Fitting a helical minibinder to the anti-adapter protein IraM

A site built largely from beta strands poses a mixed chemical problem. Its nonpolar side chains can be shielded from water, but the charges and backbone groups among them need either water or a new partner. The target here was such a site on the anti-adapter protein IraM from Mixta, and the binder was a 64-residue helical miniprotein. All structures and effects on binding were computed, not measured.

Target sequence: MEQFMVWYVLDSIISPDSDTAFSLISSTYNLKFVLWYDTDHYLAPGDRLETSDDGLIVNGHVQNLYILDVSTFRSDYWRKLHLYNKRCPGNTTSASLICDYKQRCRVKKCPFIPH

Starting binder sequence: NIEEAVVKKVKELMREKLERYKDKNLSKEITRQVIAFLLRAFLKEASKEVIGRHTEEILSVFFN

The two are predicted to dock like this:
Amino acid sequence: MEQFMVWYVLDSIISPDSDTAFSLISSTYNLKFVLWYDTDHYLAPGDRLETSDDGLIVNGHVQNLYILDVSTFRSDYWRKLHLYNKRCPGNTTSASLICDYKQRCRVKKCPFIPH
Amino acid sequence: NIEEAVVKKVKELMREKLERYKDKNLSKEITRQVIAFLLRAFLKEASKEVIGRHTEEILSVFFN
Repeated sequence: MEQFMVWYVLDSIISPDSDTAFSLISSTYNLKFVLWYDTDHYLAPGDRLETSDDGLIVNGHVQNLYILDVSTFRSDYWRKLHLYNKRCPGNTTSASLICDYKQRCRVKKCPFIPH
Repeated sequence: NIEEAVVKKVKELMREKLERYKDKNLSKEITRQVIAFLLRAFLKEASKEVIGRHTEEILSVFFN
């Protein structure tokens, strides 16, 4: 076996209370999982995941993902995750982000606000 | 043992997928690749040999 399966990120939800994220991934065969993880660079919709002998590759580069859990996708669960985490404006599709949650936010390397 | 816990978790994930995905088109080879992906995600520092051994162990549960 020499081919590695490719997965695409369909959606991501940052959990500002825990500095972790949930990403919905899908394979070519429409198999879906939800990754719960910690990382220095959170996954975004459209990101491409592959395996290698050195770990997970994100968009052609090895990236350290600290997987906390993996679960099957359920649409009701995903909807609830979005609602619970809607206080982080980066979890929306808005192009303009004004964050009024930063006093309580535990995210150390926010992917939505530069610097 | 972290490896034992991960193997058990992947078995449960695959059992659920294969039950709901009773499509006879999901080949043994595709299933192997899904198992290997999940193991690599959890065991990011494990060697290729360790991943391969656990992959075949888990795969044998479903394709005997």

In the starting model, the binder's first helix placed Lys9 in a salt bridge with target Asp69, and Leu13 and Lys17 against target Phe33. Its second helix laid Val34, Phe37, Leu38 and Phe42 across the strands. Each trial altered the running best and was compared with it, and replacements were carried forward only when the variant took its place.

Trial 1 changed glutamate 29 to methionine and gave a far poorer predicted binder. Glu29, in the second helix, had no steady contact with the target, yet the variant could not be placed on IraM with confidence. The contacts did not explain the loss.

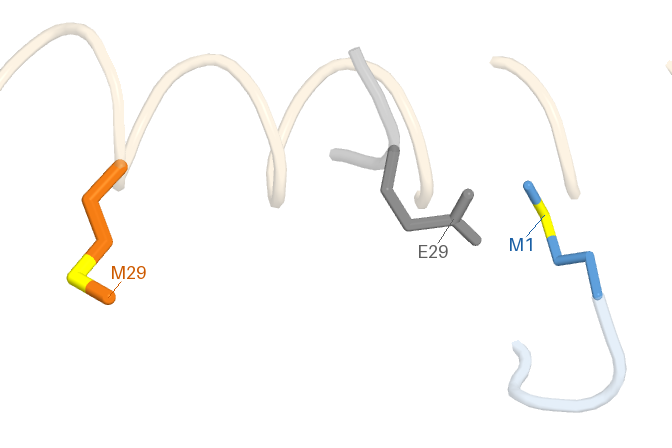
Glutamate 29 to methionine near target Met1, overlaid on the earlier pose, with the old side chain gray, the new one orange and the target residue blue. In every panel, a dashed line is a polar contact in that particular model; some don't hold up in repeat predictions, and the text doesn't count them.

Trial 2, arginine 20 to glutamine, was predicted to boost binding and became the running best. Neither side chain at this first-helix position held a steady target contact, although binder Lys17 gained packing against target Leu31. The benefit may have been indirect, perhaps through relief of charge repulsion between binder residues a helical turn apart.

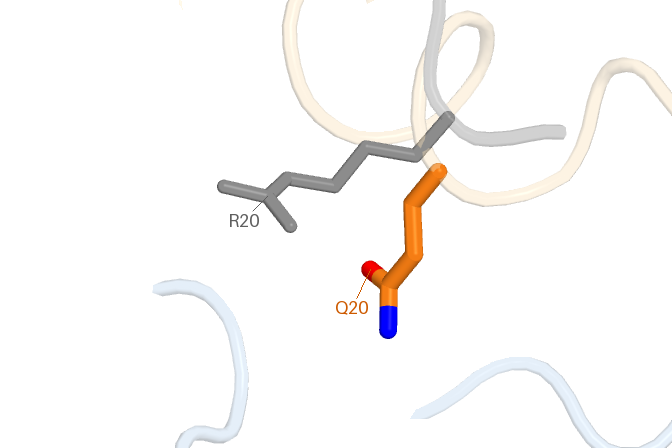
Arginine 20 to glutamine, with no target residue close enough to be drawn.

Trial 3 combined lysine 9 to arginine, leucine 13 to lysine, phenylalanine 37 to tyrosine and arginine 40 to glutamine, and was predicted to diminish binding greatly. No reliable arrangement of the complex emerged. Binder Leu13 had rested on target Phe33, Val70 and Ser71, and Phe37 on target Trp7, Ile25, Thr51 and Leu56. Bringing a charge and a hydroxyl into these mostly nonpolar patches was plausibly costly, but no single replacement could be blamed.

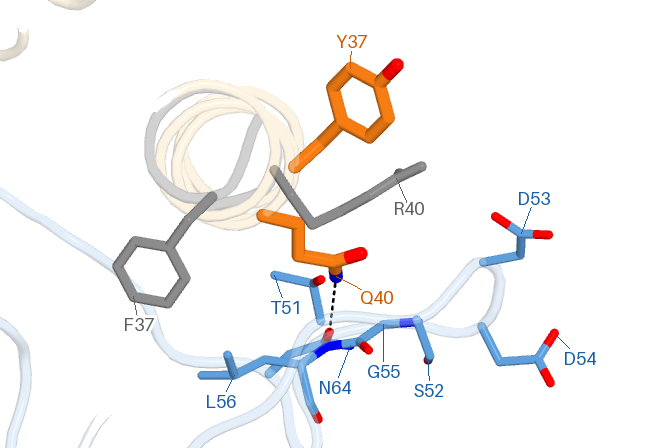
Arginine 40 to glutamine and phenylalanine 37 to tyrosine, beside target Thr51, Asp53 and Leu56.

In trial 4, phenylalanine 42 to valine produced a much poorer predicted binder. The ring had reached from the second helix to target Ile67, Asp69 and Val70, and without it the binder's placement became uncertain. Valine is also nonpolar, but it was probably too short to cover that surface, and its branched shape suits a helix less well.

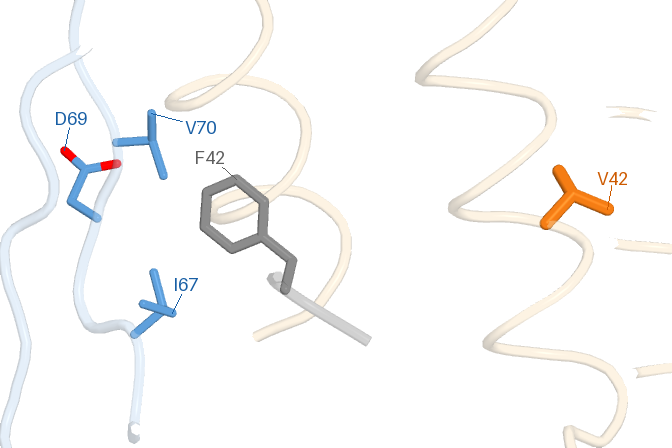
Phenylalanine 42 to valine, overlaid on the earlier pose, with target Ile67, Asp69 and Val70.

Valine 34 to asparagine, in trial 5, was predicted to diminish binding sharply. The valine had nestled among target Met5, Trp7 and Phe33, whereas the variant had no dependable bound position. Asparagine is similar in size, so polarity was the likelier problem: its amide would have shed water with few hydrogen-bond partners available in return.

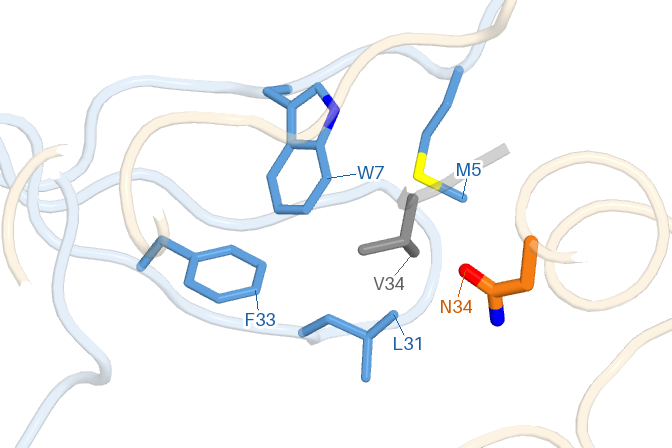
Valine 34 to asparagine, overlaid on the earlier pose, among target Met5, Trp7, Leu31 and Phe33.

Trial 6 changed lysine 17 to phenylalanine, giving a far better predicted binder and a new running best. The lysine had lain against target Leu31 and Phe33 and hydrogen-bonded to the backbone of target Lys32. The ring kept the packing and gave up the bond, while binder Tyr21 switched its own bond from the backbone of target Asn30 to that of Lys32. Binder Gln20 also gained a bond to the backbone of target Phe73. An uncharged, nonpolar side chain probably suited this patch better, with its neighbours satisfying the backbone.

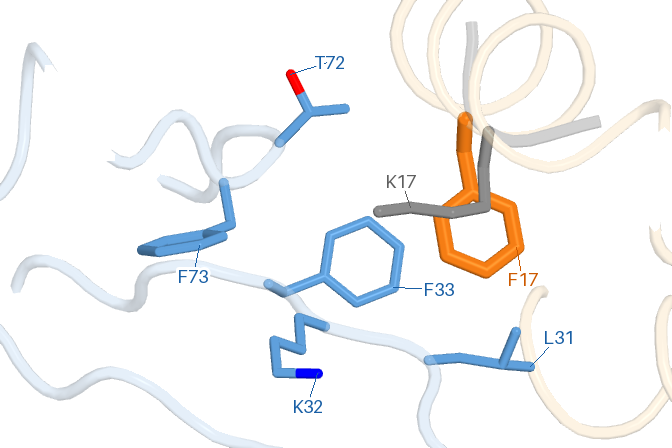
Lysine 17 to phenylalanine, with target Leu31, Lys32, Phe33, Thr72 and Phe73.

Trial 7 brought together leucine 13 to isoleucine, phenylalanine 17 to leucine, arginine 40 to proline and threonine 55 to valine, and the result was a poorer predicted binder. Ile13 and Leu17 still met target Phe33 but no longer packed against Ser71 and Leu31, respectively. Pro40 lacked the arginine's salt bridge to target Asp53. Proline also has no backbone amide hydrogen and may have strained the second helix, though its effect was not isolated.

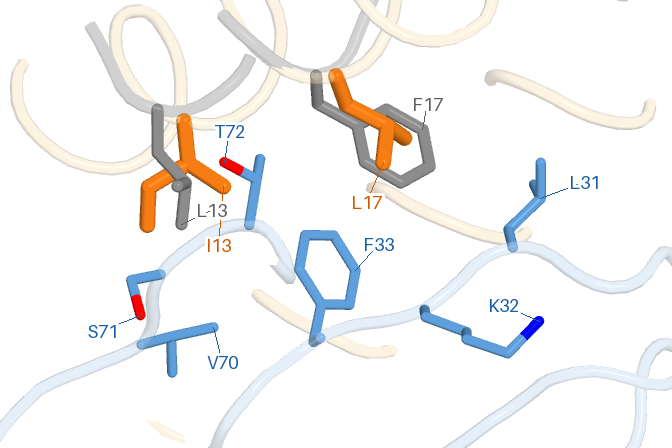
Leucine 13 to isoleucine and phenylalanine 17 to leucine, near target Leu31, Phe33, Val70 and Ser71.

Trial 8 made the replacement of phenylalanine 17 to leucine alone, and predicted binding stayed about the same. Leucine kept contact with target Phe33, though not Leu31. This suggested that the advantage over lysine came from nonpolar character more than from an aromatic ring, and that the loss in trial 7 involved the other replacements. The running best retained Phe17.

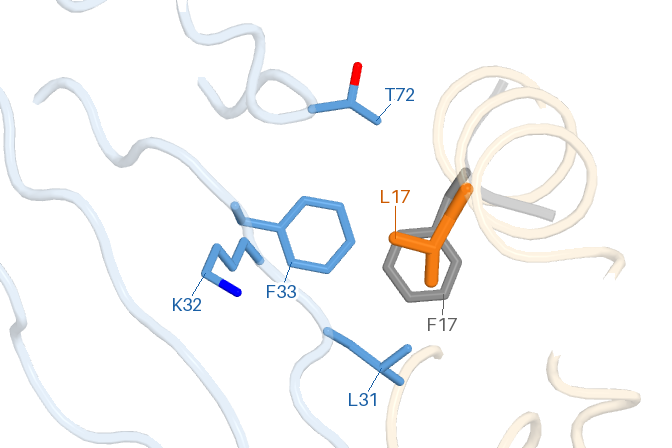
Phenylalanine 17 to leucine, with target Leu31, Lys32, Phe33 and Thr72.

In trial 9, glutamate 16 to proline, phenylalanine 17 to leucine, lysine 44 to proline and glycine 52 to aspartate were together predicted to diminish binding. Pro16 only grazed target Thr72, where glutamate had packed, and Pro44, in a loop, lost the lysine's hydrogen bond to target Asn64. Binder Gln20 and Tyr21 also lost the backbone bonds gained in trial 6. Proline may have distorted the first helix, although the combination left the cause open.

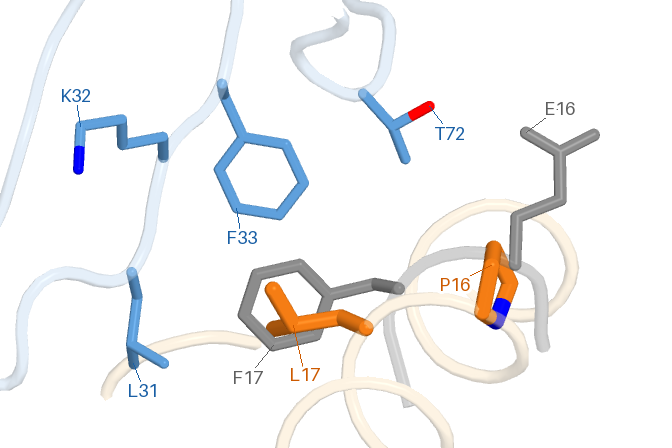
Phenylalanine 17 to leucine and glutamate 16 to proline, beside target Leu31, Phe33 and Thr72.

Trial 10 introduced lysine 9 to arginine, leucine 26 to isoleucine, phenylalanine 37 to tyrosine and lysine 48 to glycine, yielding a poorer predicted binder. Arg9, Ile26 and Tyr37 kept their predecessors' partners, but Gly48 scarcely reached target Asp53, against which the lysine had rested. A flexible glycine in the third helix or a poorly accommodated tyrosine hydroxyl could each have contributed.

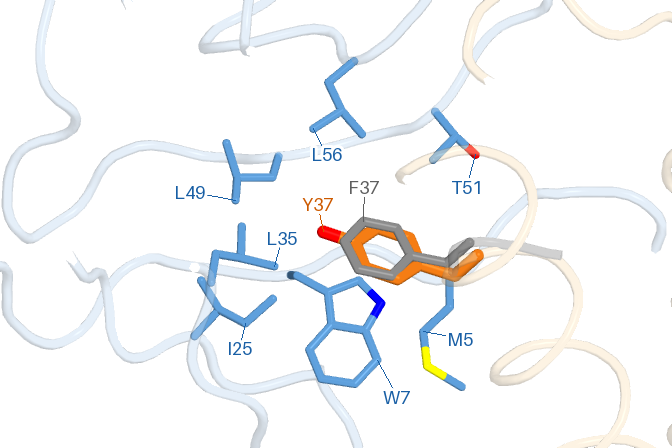
Phenylalanine 37 to tyrosine, among target Trp7, Ile25, Leu49, Thr51 and Leu56.

Trial 11 paired glutamine 20 to valine and tyrosine 21 to leucine with glutamine 33 to glutamate and phenylalanine 37 to tryptophan, and was predicted to diminish binding greatly. The side chains of Val20 and Leu21 could not hydrogen-bond, so the links to the backbone of target Phe73 and Lys32 disappeared. Glu33 added packing with target Gln3, and Trp37 with target Leu35. These additions apparently failed to offset the losses, or carried costs of their own.

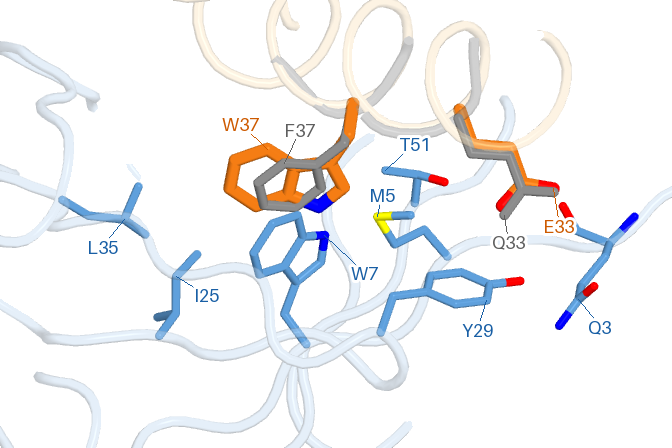
Phenylalanine 37 to tryptophan and glutamine 33 to glutamate, with target Gln3, Met5, Trp7 and Leu35.

Lysine 24 to methionine, in trial 12, left predicted binding essentially unchanged, and the running best stood. Both side chains leaned from the first helix onto target Leu31. The hydrocarbon stem of lysine probably already supplied what methionine could offer there.

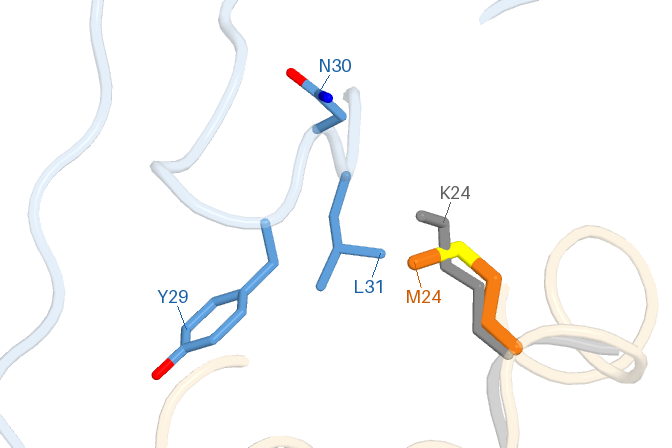
Lysine 24 to methionine, beside target Tyr29, Asn30 and Leu31.

Trial 13 changed isoleucine 30 to phenylalanine, leucine 38 to arginine, phenylalanine 42 to arginine and lysine 44 to valine, making a far poorer predicted binder. The variant found no convincing position on the target. Binder Leu38 had covered target Phe33 and Val70, and Phe42 had covered target Ile67, Asp69 and Val70. Charged arginines probably fitted this largely nonpolar surface badly, even with an aspartate nearby, but the other replacements may have shared the blame.

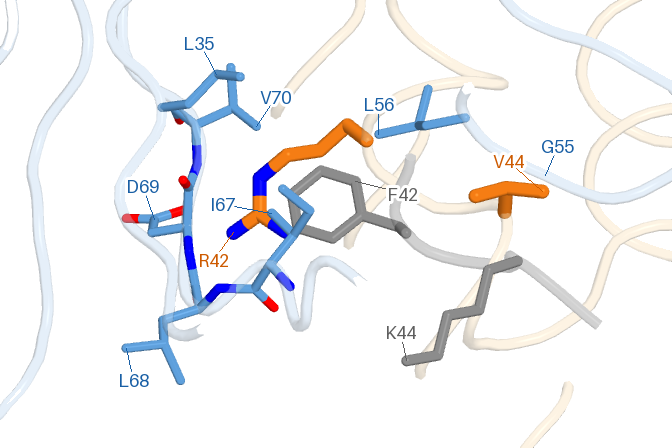
Phenylalanine 42 to arginine and lysine 44 to valine, overlaid on the earlier pose, near target Leu56, Ile67, Asp69 and Val70.

Trial 14 combined lysine 24 to methionine, arginine 40 to histidine, alanine 41 to leucine and glycine 52 to aspartate, and was predicted to boost binding. All four entered the running best. Ala41 had hardly reached target Leu56 and Ile67, whereas Leu41 packed against both, and binder Phe37 gained contact with target Leu49. His40 stayed on target Thr51 without the salt bridge to Asp53, Met24 stayed on target Leu31, and Asp52 had no steady contact. Filling the space beside the second helix was a plausible explanation, but Leu41 was not tested alone.

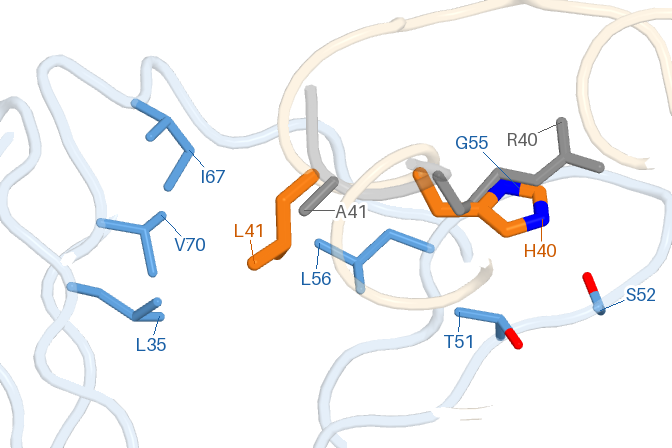
Arginine 40 to histidine and alanine 41 to leucine, with target Thr51, Leu56 and Ile67.

In trial 15, leucine 13 to tryptophan, phenylalanine 17 to tryptophan, phenylalanine 37 to tryptophan and aspartate 52 to arginine gave a much poorer predicted binder. Trp13 and Trp17 formed hydrogen bonds to the target backbone, but position 13 lost its packing with target Phe33 and Ser71, and binder Lys9 lost its bond to target Val70. Trp37 no longer engaged target Leu49 and Leu56, and Arg52 had no steady partner. The larger rings may together have been too bulky to seat well.

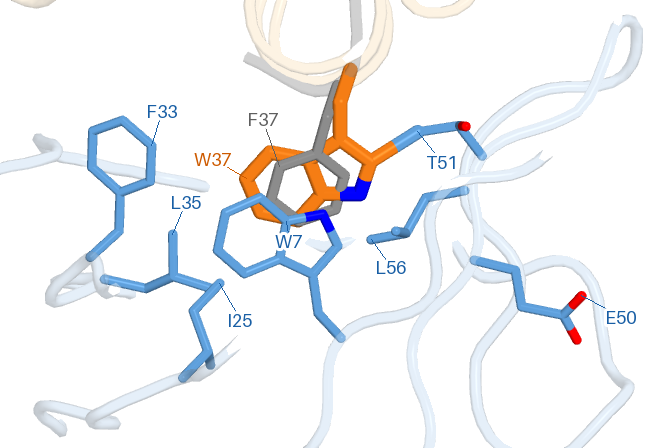
Phenylalanine 37 to tryptophan, among target Trp7, Ile25, Thr51 and Leu56.

Trial 16 changed only phenylalanine 37 to tyrosine and was predicted to diminish binding. The ring still met target Trp7, Ile25 and Thr51 but lost Leu49 and Leu56, and binder Leu41 also lost contact with target Leu56. The sole chemical difference was a hydroxyl, which probably found too little room or no good partner in this pocket. The same penalty may have contributed in trials 3 and 10.

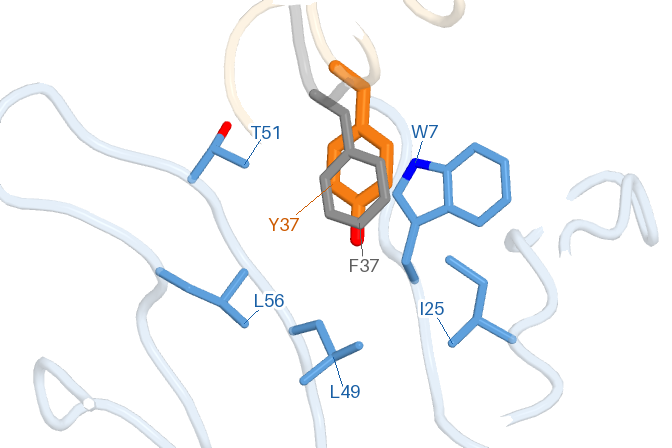
Phenylalanine 37 to tyrosine, with target Trp7, Ile25, Leu49, Thr51 and Leu56.

The best design overall came from trial 14 and was a far better predicted binder than the start, with a confidently modelled interface. It carried Gln20 from trial 2, Phe17 from trial 6, and Met24, His40, Leu41 and Asp52 from trial 14.

Final binder sequence: NIEEAVVKKVKELMREFLEQYKDMNLSKEITRQVIAFLLHLFLKEASKEVIDRHTEEILSVFFN

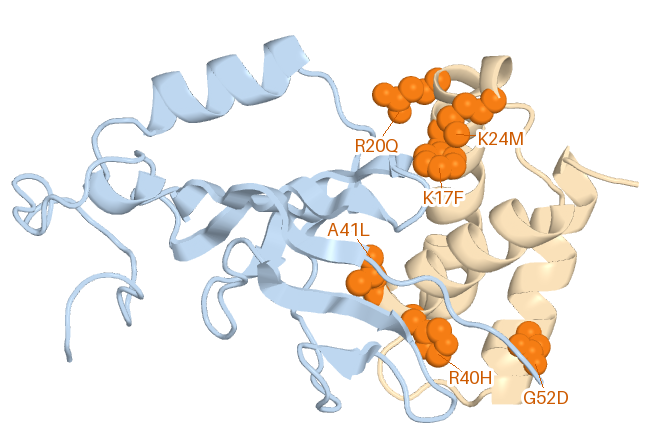
The final complex, with the target pale blue, the binder pale orange and the side chains that differ from the start as orange spheres.

Against IraM, the predictions favored a closely fitted nonpolar face spanning two helices. On the binder's first helix, that meant leucine at 13 and phenylalanine or leucine at 17, over target Phe33. On the second, it meant valine at 34, phenylalanine at 37 in the pocket around target Trp7 and Ile25, and phenylalanine at 42 over target Ile67 and Val70. Leucines at 38 and 41 completed the face, though the evidence for them came from combined replacements. At the rim, the favored design kept binder Lys9 paired with target Asp69, and Gln20 and Tyr21 bonded to the target backbone.

The clearest things to avoid, according to single-replacement predictions, were a polar side chain at 34, a hydroxyl at 37, a short side chain at 42, lysine at 17 and, for unexplained reasons, methionine in place of Glu29. Combined replacements argued more tentatively against charges in the nonpolar face, prolines within the helices and crowding the interface with tryptophans.